# Swapping side chains in an antibody against a response regulatory domain

The target is a response regulatory domain-containing protein from Bacteroidota.

Target sequence: MVILIAEDDPMILMTLETFFIKEGYQVITANNGREAIQKIEEYLPDIIITDVMMPFYSGLEIIAKIKNGVNKKIAVVVLSAMGQESAVKEAFELGADDYLTKPFSLVELSLRVKRLVKVKARNTLYQLDEKL

Starting antibody Fv, numbered sequentially along each chain: VH: QVQLVQSGAEVKKPGSSVKVSCKASGGSFRYSFYHWVRQAPGQGLEWMGIISPVSGKTYYNQRFKGRVTITADESTSTAYMELSSLRSEDTAVYYCARSDLEGYYIYPLDVWGQGTLVTVSS VL: DIVMTQTPLSLSVTPGQPASISCRSSQSLTESDGDTFLHWYLQKPGQSPQLLIYEASNRASGVPDRFSGSGSGTDFTLKISRVEAEDVGVYYCMQDLELPLTFGQGTKLEIK

Modelled complex:
């Protein structure tokens, strides 16, 4: 499982990177939306954790590009600040899979990522069962 | 139980470089963060930068960017700070300090090294 | 950069008396969920700084209960209910909400 983390706050980005590497994931990081889009196209991650608000491209623009332009099904978790509820709603309308409000528990984020991993595995099994 | 042991005091000439070491023991070096903080004689504390050993990523105080290099060696559990183009104003005690993932949150600068005096004089 | 301002810069206290140190930040250190990015350190004479209080009000391991921290937003206070001789040194507040990490100027505590 490859996770891309898109976050412009270096403390949050470094924390998330270290945490998910320790959890056994392969982690790719981006500190702005432009870098995130480049690395999504290059690496085709399984899961993206993105801040809803970032320089250059917002998390909303990233979701839109992924859901409209990438052939691989990528699960998206959105990180938001308090007061960004309308942006979070828009993220879900564009196809985000989950969200968390900053500051967040690493435990809670881990559980949401694990849930999305579990959903992807189940969908693969259903596709195999339909062919058999 | 975590300890940070730094290299000994140094006397340097203006224009040279110094590299201070910080050896960690009693904890997880790979998944902790190592900071460098300096203190000029009779002055307060000034944060210089941070490294994540597992990724090798660093962030520097802009005031020092271009002169400070922080590195980490997982095989020896040692962090390093190198300050180049030394000036008399760089005379200070240089501390390494750890912040760690404890459970699901990072504690701030909870363990400090003993400090390394760097004196810059002609 | 977030500017941290301590008052007073120097404090002389009779043993057994209370002491209070104030720290003010140039922007709020309290997030909307109540998490607070303000910490207190003590540097005893000839020693490295040591963590005293984290997240405004939590005592670090081994710190006596005569030390307490309080505050939110931009205004924080460290209190010592009864000062002892071993409490002499310089007290610093520090923020880790954003990089660079920044410290207050320090408050020197002395015994009368």
């Amino acid at each position: 499982m490859v996770i891309l983390i898109a976050e412009d706050d270096p403390m949050i980005l470094m924390t998330l990177e270290t945490f998910f590497i320790k959890e056994g994931y392969q982690v790719i990081t981006a500190n702005n939306g432009r870098e995130a889009i480049q690395k999504i196209e290059e690496y085709l991650p399984d899961i993206i954790i993105t801040d809803v608000m970032m320089p250059f491209y917002s998390g909303l623009e990233i979701i839109a590009k992924i859901k409209n332009g990438v052939n691989k099904k990528i699960a998206v978790v959105v990180l938001s600040a308090m007061g960004q509820e309308s942006a979070v709603k828009e993220a879900f309308e564009l196809g985000a899979d989950d969200y968390l409000t900053k500051p967040f528990s690493l435990v809670e984020l881990s559980l949401r990522v694990k849930r999305l991993v579990k959903v992807k595995a189940r969908n693969t099994l259903y596709q195999l069962d339909e062919k058999l | 139980q975590v300890q940070l042991v730094q290299s000994g005091a140094e006397v340097k000439k203006p224009g040279s470089s110094v590299k201070v070491s910080c050896k960690a023991s009693g904890g997880s070096f790979r998944y902790s963060f190592y900071h460098w903080v300096r203190q000029a004689p009779g002055q307060g504390l000034e944060w210089m930068g941070i490294i994540s050993p597992v990724s090798g990523k660093t962030y520097y105080n802009q005031r020092f960017k271009g002169r400070v290099t922080i590195t980490a060696d997982e095989s020896t559990s040692t962090a390093y700070m190198e300050l180049s183009s030394l000036r008399s104003e760089d005379t200070a005690v240089y501390y390494c300090a750890r912040s760690d993932l404890e459970g699901y949150y990072i504690y701030p600068l909870d363990v400090w090294g003993q400090g390394t005096l760097v004196t810059v004089s002609s | 950069d977030i500017v941290m301002t301590q008052t007073p810069l120097s404090l002389s206290v009779t043993p057994g008396q209370p002491a209070s140190i104030s720290c003010r930040s140039s922007q709020s250190l309290t997030e909307s969920d109540g998490d607070t990015f303000l910490h207190w350190y003590l540097q005893k004479p000839g020693q490295s700084p040591q963590l005293l209080i984290y997240e405004a009000s939590n005592r670090a391991s081994g710190v006596p209960d005569r030390f307490s921290g309080s505050g939110s937003g931009t205004d924080f206070t460290l209190k010592i209910s009864r000062v002892e001789a071993e409490d002499v040194g310089v007290y610093y507040c520090m923020q880790d909400l954003e990089l660079p990490l920044t410290f207050g100027q320090g408050t020197k505590l002395e015994i009368k």

All structures and binding effects here are computed, and none has been tested by experiment.

## 1. Heavy I50F and V54Q

What happens when heavy I50F and V54Q enlarge side chains in CDR-H2? Computed binding goes down sharply, so the starting design remains the parent.

In the parent, heavy I50 rests against target M14, and heavy V54 against target T18 and I21. The variant cannot be placed reliably on the target. Crowding against this helix is plausible, but either swap could be responsible.

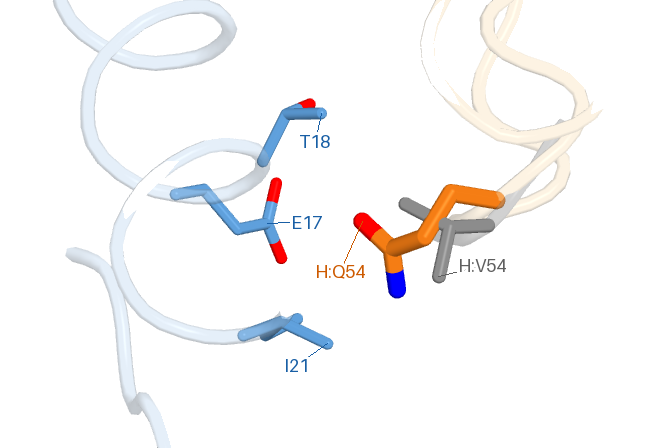
Heavy V54Q near target E17, T18 and I21, with the old side chain gray, the new one orange and target residues blue. Dashes in these pictures mark polar contacts in a single prediction; a bond that most other predictions lack is treated as absent in the text.

## 2. Heavy S55Y and Y59V

How does the same loop respond to heavy S55Y with Y59V? The variant comes out far behind in the prediction.

Heavy S55 normally hydrogen-bonds to target E17, while heavy Y59 covers target P10 and M14. Tyrosine may be too bulky for the first role, or valine too short for the second. Without a dependable model of the variant, these possibilities cannot be separated.

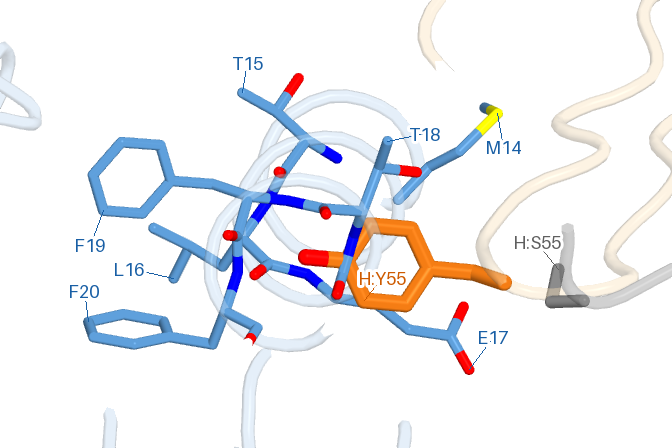
Heavy S55Y laid onto the parent's pose, beside target M14 through F20.

## 3. Heavy V54L

What does heavy V54L do by itself? It is predicted to bind far more weakly.

The valine's fit against target T18 and I21 gives way to an uncertain binding arrangement. Leucine is also hydrophobic, but it is longer and branches farther from the backbone. Together with the earlier glutamine variant, this suggests that the site has room only for a compact side chain.

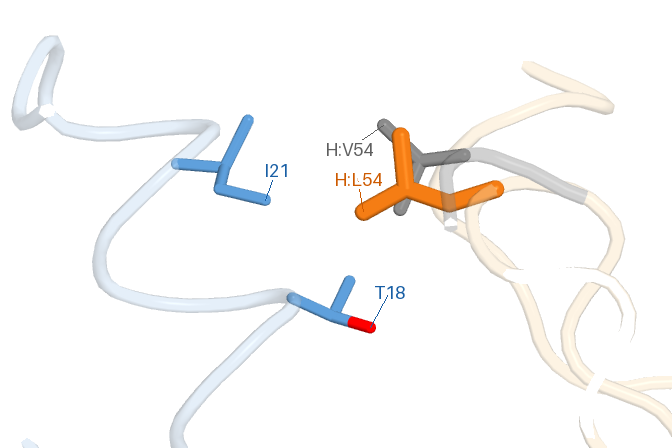
Heavy V54L beside target T18 and I21.

## 4. Heavy K57R

Does exchanging one positive residue for another, heavy K57R, matter? Predicted affinity is higher, and this variant becomes the parent.

Arginine keeps the lysine's salt bridge to target E17 and hydrogen bond to target T29, and now lies against target M14. Nearby, heavy S55 settles against target E17. Arginine's broad, flat tip probably lets it serve the polar partners while covering some hydrophobic surface.

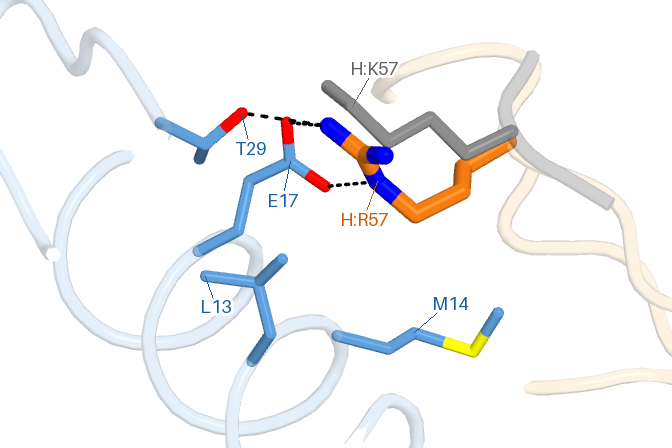
Heavy K57R among target L13, M14, E17 and T29.

## 5. Heavy Y31F and light L97I

What follows from pairing heavy Y31F in CDR-H1 with light L97I in CDR-L3? Computed binding is about level, and the parent stays.

Without its hydroxyl, the heavy 31 ring still meets target K22 but trades target T18 for I21. Light 97 loses a marginal contact with target M11, while heavy R57 adds packing against target E17. These changes may be individually minor or may cancel.

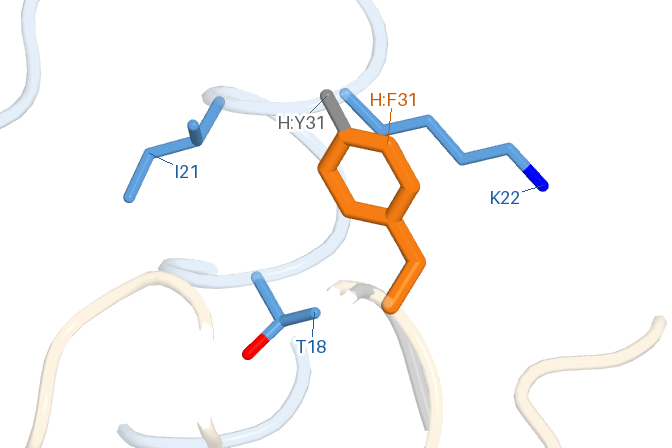
Heavy Y31F beside target T18, I21 and K22.

## 6. Heavy Y105D

How does a negative charge in CDR-H3, from heavy Y105D, fare? The variant underperforms in silico.

The tyrosine leans on target I12, whereas aspartate finds no lasting partner. A short, charged side chain prefers water to an isoleucine surface, so the lost hydrophobic contact may contribute. The negative charge itself could also be unwelcome.

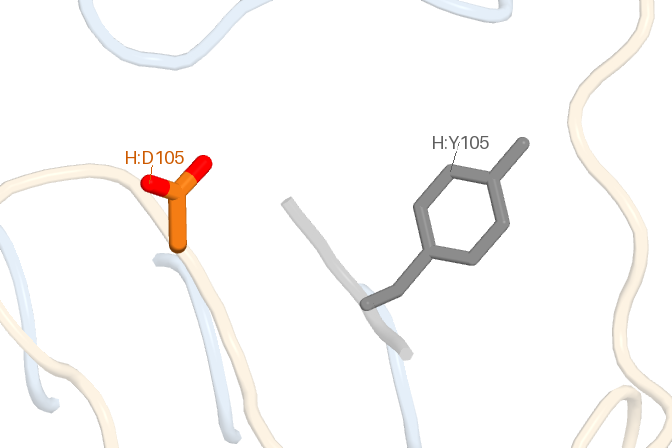
Heavy Y105D, with the parent laid onto the new pose and no target residue close enough to draw.

## 7. Heavy Y107H and light L99I

What about heavy Y107H in CDR-H3 together with light L99I in CDR-L3? Predicted affinity is essentially unchanged, and neither swap is kept.

Histidine touches target M11 and hydrogen-bonds to target T15, where tyrosine has no consistent contact. Light I99 preserves the leucine's contacts with target P10 and M11. Extra contacts bring no evident gain, perhaps because a new hydrogen bond must displace bonds to water.

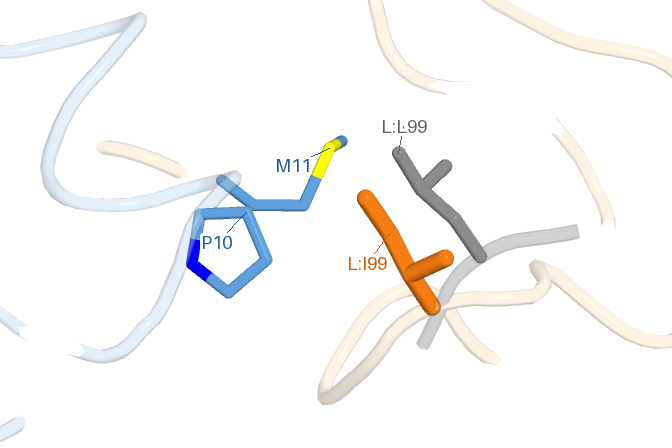
Light L99I against target P10 and M11.

## 8. Heavy Y104A

What happens when heavy Y104A trims a CDR-H3 ring to a methyl group? The variant roughly ties with the parent in the prediction and is set aside.

Tyrosine sits against target F104, while alanine only grazes target T15 and L106. In this parent, the contact between the rings appears to contribute little.

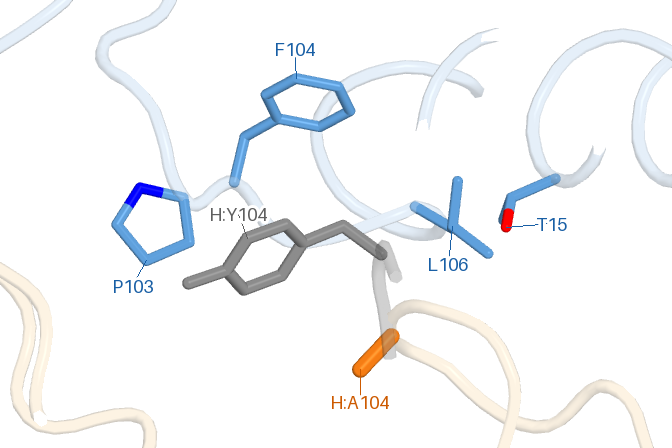
Heavy Y104A near target T15, P103, F104 and L106.

## 9. Heavy Y31F and Y105R

How does heavy Y31F do alongside heavy Y105R? The pair comes out ahead in the prediction, and both swaps enter the parent.

Heavy F31 retains target T18 and K22 and adds I21. Heavy R105 gives up the tyrosine's contact with target I12 without a stable replacement, so the contacts do not clearly explain the gain. Since aspartate also loses that contact, charge may matter at heavy 105, though this variant isolates neither swap.

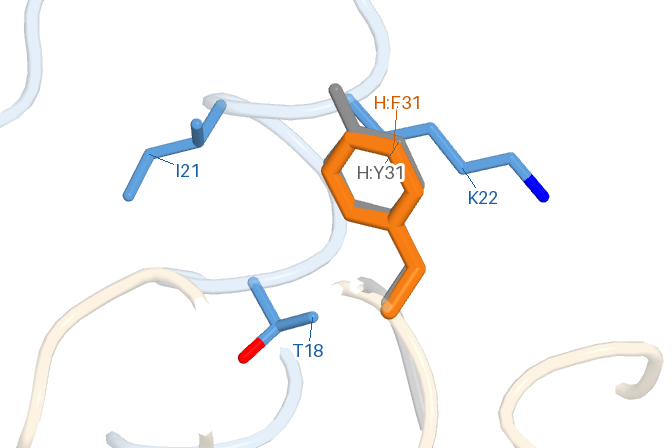
Heavy Y31F with target T18, I21 and K22.

## 10. Heavy F33D and Y104F

Where do heavy F33D in CDR-H1 and heavy Y104F lead? Predicted affinity is far lower.

In the parent, heavy F33 covers target M14 and T18, and heavy Y104 meets target L106. The variant has no trustworthy docked structure. Given the earlier tolerance of alanine at heavy 104, the likelier culprit is a charge replacing the ring beside target M14, although that swap is not tested alone.

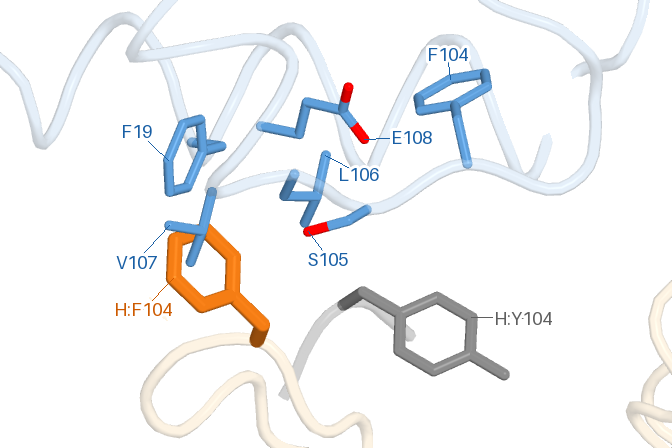
Heavy Y104F laid onto the parent's pose, near target F19, F104, L106 and V107.

## 11. Heavy Y107R and light F37Y

What is the effect of heavy Y107R combined with light F37Y in CDR-L1? Computed binding goes up, making this the new parent.

Neither new side chain holds a contact with the target, and heavy 107 loses its touch on target M11. The gains appear next door: heavy R105 reaches target M11, while heavy I106 forms a backbone-to-backbone hydrogen bond with that methionine and nestles against target M14. One or both swaps may act indirectly by positioning CDR-H3.

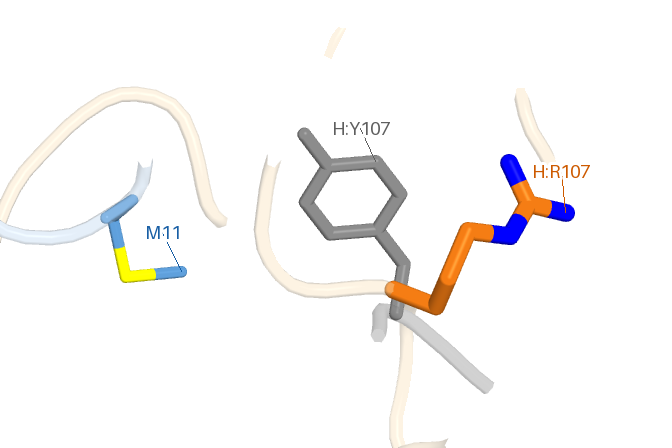
Heavy Y107R near target M11.

## 12. Heavy F31E and R57H

How do heavy F31E and R57H shift the balance? The variant is predicted to bind about as tightly as the parent, which is retained.

Glutamate replaces ring contacts at target T18 and K22 with a salt bridge to that lysine, though heavy R30 now brings a positive charge near it too. Histidine hydrogen-bonds to target E17 but lacks arginine's salt bridge and its reach to target M14 and T29. Gains and losses may offset each other.

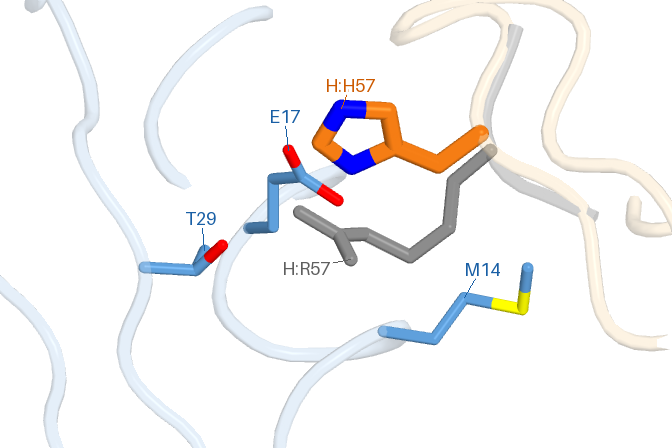
Heavy R57H near target M14, E17 and T29.

## 13. Heavy S55D and R105S

What comes of heavy S55D with R105S? This variant underperforms in silico by a wide margin.

Aspartate puts a negative charge beside target E17, where serine offers a hydrogen bond. In the current parent, heavy R105 forms a salt bridge with target D9 and lies along target M11 and I12; serine keeps none of this. The antibody also shifts on the target. Both repulsion and the lost bridge could contribute.

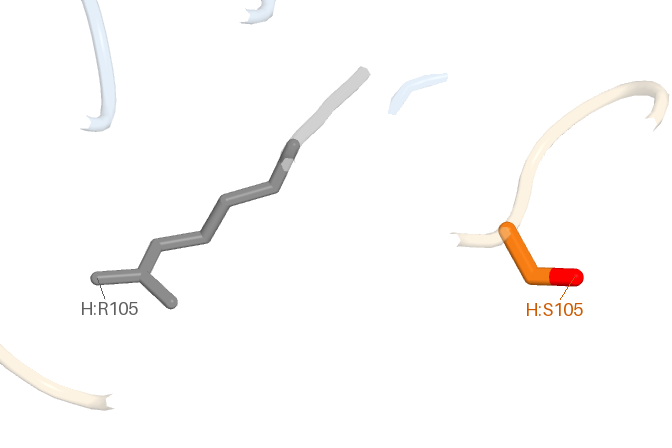
Heavy R105S, with the parent laid onto the new pose and no target residue near enough to show.

## 14. Heavy Y104M

How does a flexible chain compare with a ring in heavy Y104M? Computed binding goes down.

By now the tyrosine contacts target I12, K102, P103 and F104, whereas methionine merely brushes target L106. Heavy R105 also loses target I12, and heavy I106 loses its backbone bond to target M11. Alanine's neutral result comes from an earlier parent, so the ring seems to have gained importance as the loop around it changed.

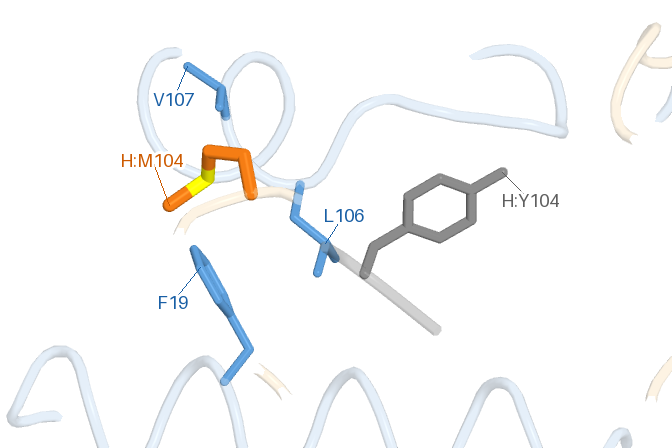
Heavy Y104M near target F19, L106 and V107, with the parent laid onto the new pose.

## 15. Heavy F31Y

Does restoring the hydroxyl through heavy F31Y make a difference? Predicted affinity holds about steady, and phenylalanine stays.

Either ring rests against target T18 and K22, so the hydroxyl seems unimportant. This points to heavy Y105R as the likelier source of the gain in variant 9, although the parent has changed since then.

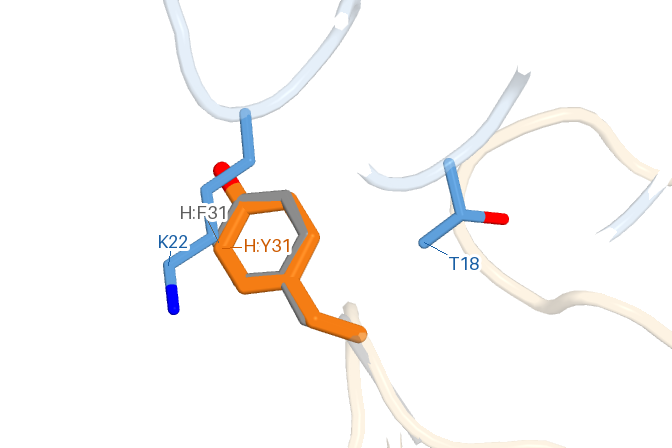
Heavy F31Y beside target T18 and K22.

## 16. Heavy Y59N

What does a smaller polar residue do in heavy Y59N? The variant performs much like the parent in silico and is not adopted.

Asparagine only skims target P10 and M14, which tyrosine covers. Heavy S52 and I106 also lose touch with target M14, while heavy L101 gains target T18. The contacts do not fully explain this tolerance, but it hints that losing the ring is insufficient to account for variant 2.

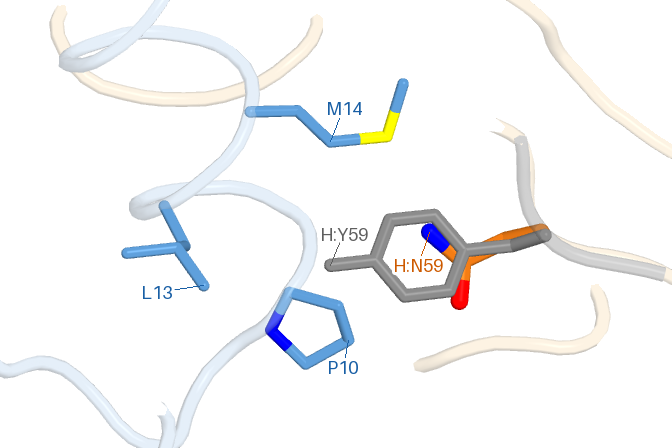
Heavy Y59N near target P10, L13 and M14.

## The resulting design and what the target favors

The best design carries heavy Y31F, K57R, Y105R and Y107R with light F37Y. It is predicted to bind far more tightly than the start, and its interface is modeled with confidence.

Final sequence: VH: QVQLVQSGAEVKKPGSSVKVSCKASGGSFRFSFYHWVRQAPGQGLEWMGIISPVSGRTYYNQRFKGRVTITADESTSTAYMELSSLRSEDTAVYYCARSDLEGYRIRPLDVWGQGTLVTVSS VL: DIVMTQTPLSLSVTPGQPASISCRSSQSLTESDGDTYLHWYLQKPGQSPQLLIYEASNRASGVPDRFSGSGSGTDFTLKISRVEAEDVGVYYCMQDLELPLTFGQGTKLEIK

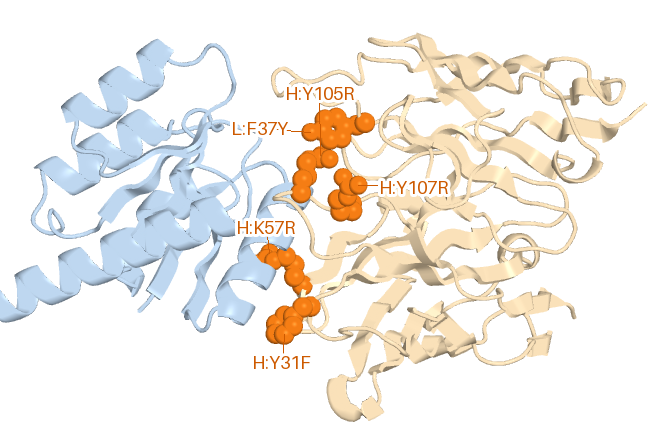
The whole final complex, with the target pale blue, the antibody pale orange and side chains that differ from the start as orange spheres.

The predictions favor hydrophobic cover for the target helix running from P10 to K22. Heavy F33, I50 and I106 gather around target M14, light L99 meets target P10 and M11, and a compact valine at heavy 54 fits target T18 and I21.

The target's acidic residues are best matched in the models by positive charges or hydrogen-bond donors: heavy R57 and the small S55 at target E17, and heavy R105 at target D9. In the final CDR-H3, tyrosine is preferred to methionine at heavy 104, and the pairing of heavy R107 with light Y37 may support the loop indirectly. Heavy 31 accepts either phenylalanine or tyrosine, and heavy 59 tolerates asparagine.

The predictions argue against a longer side chain at heavy 54 or aspartate at heavy 105. Less certainly, because the evidence comes from paired swaps, they also discourage acidic residues at heavy 33 or 55 and bulky rings at heavy 50 or 55.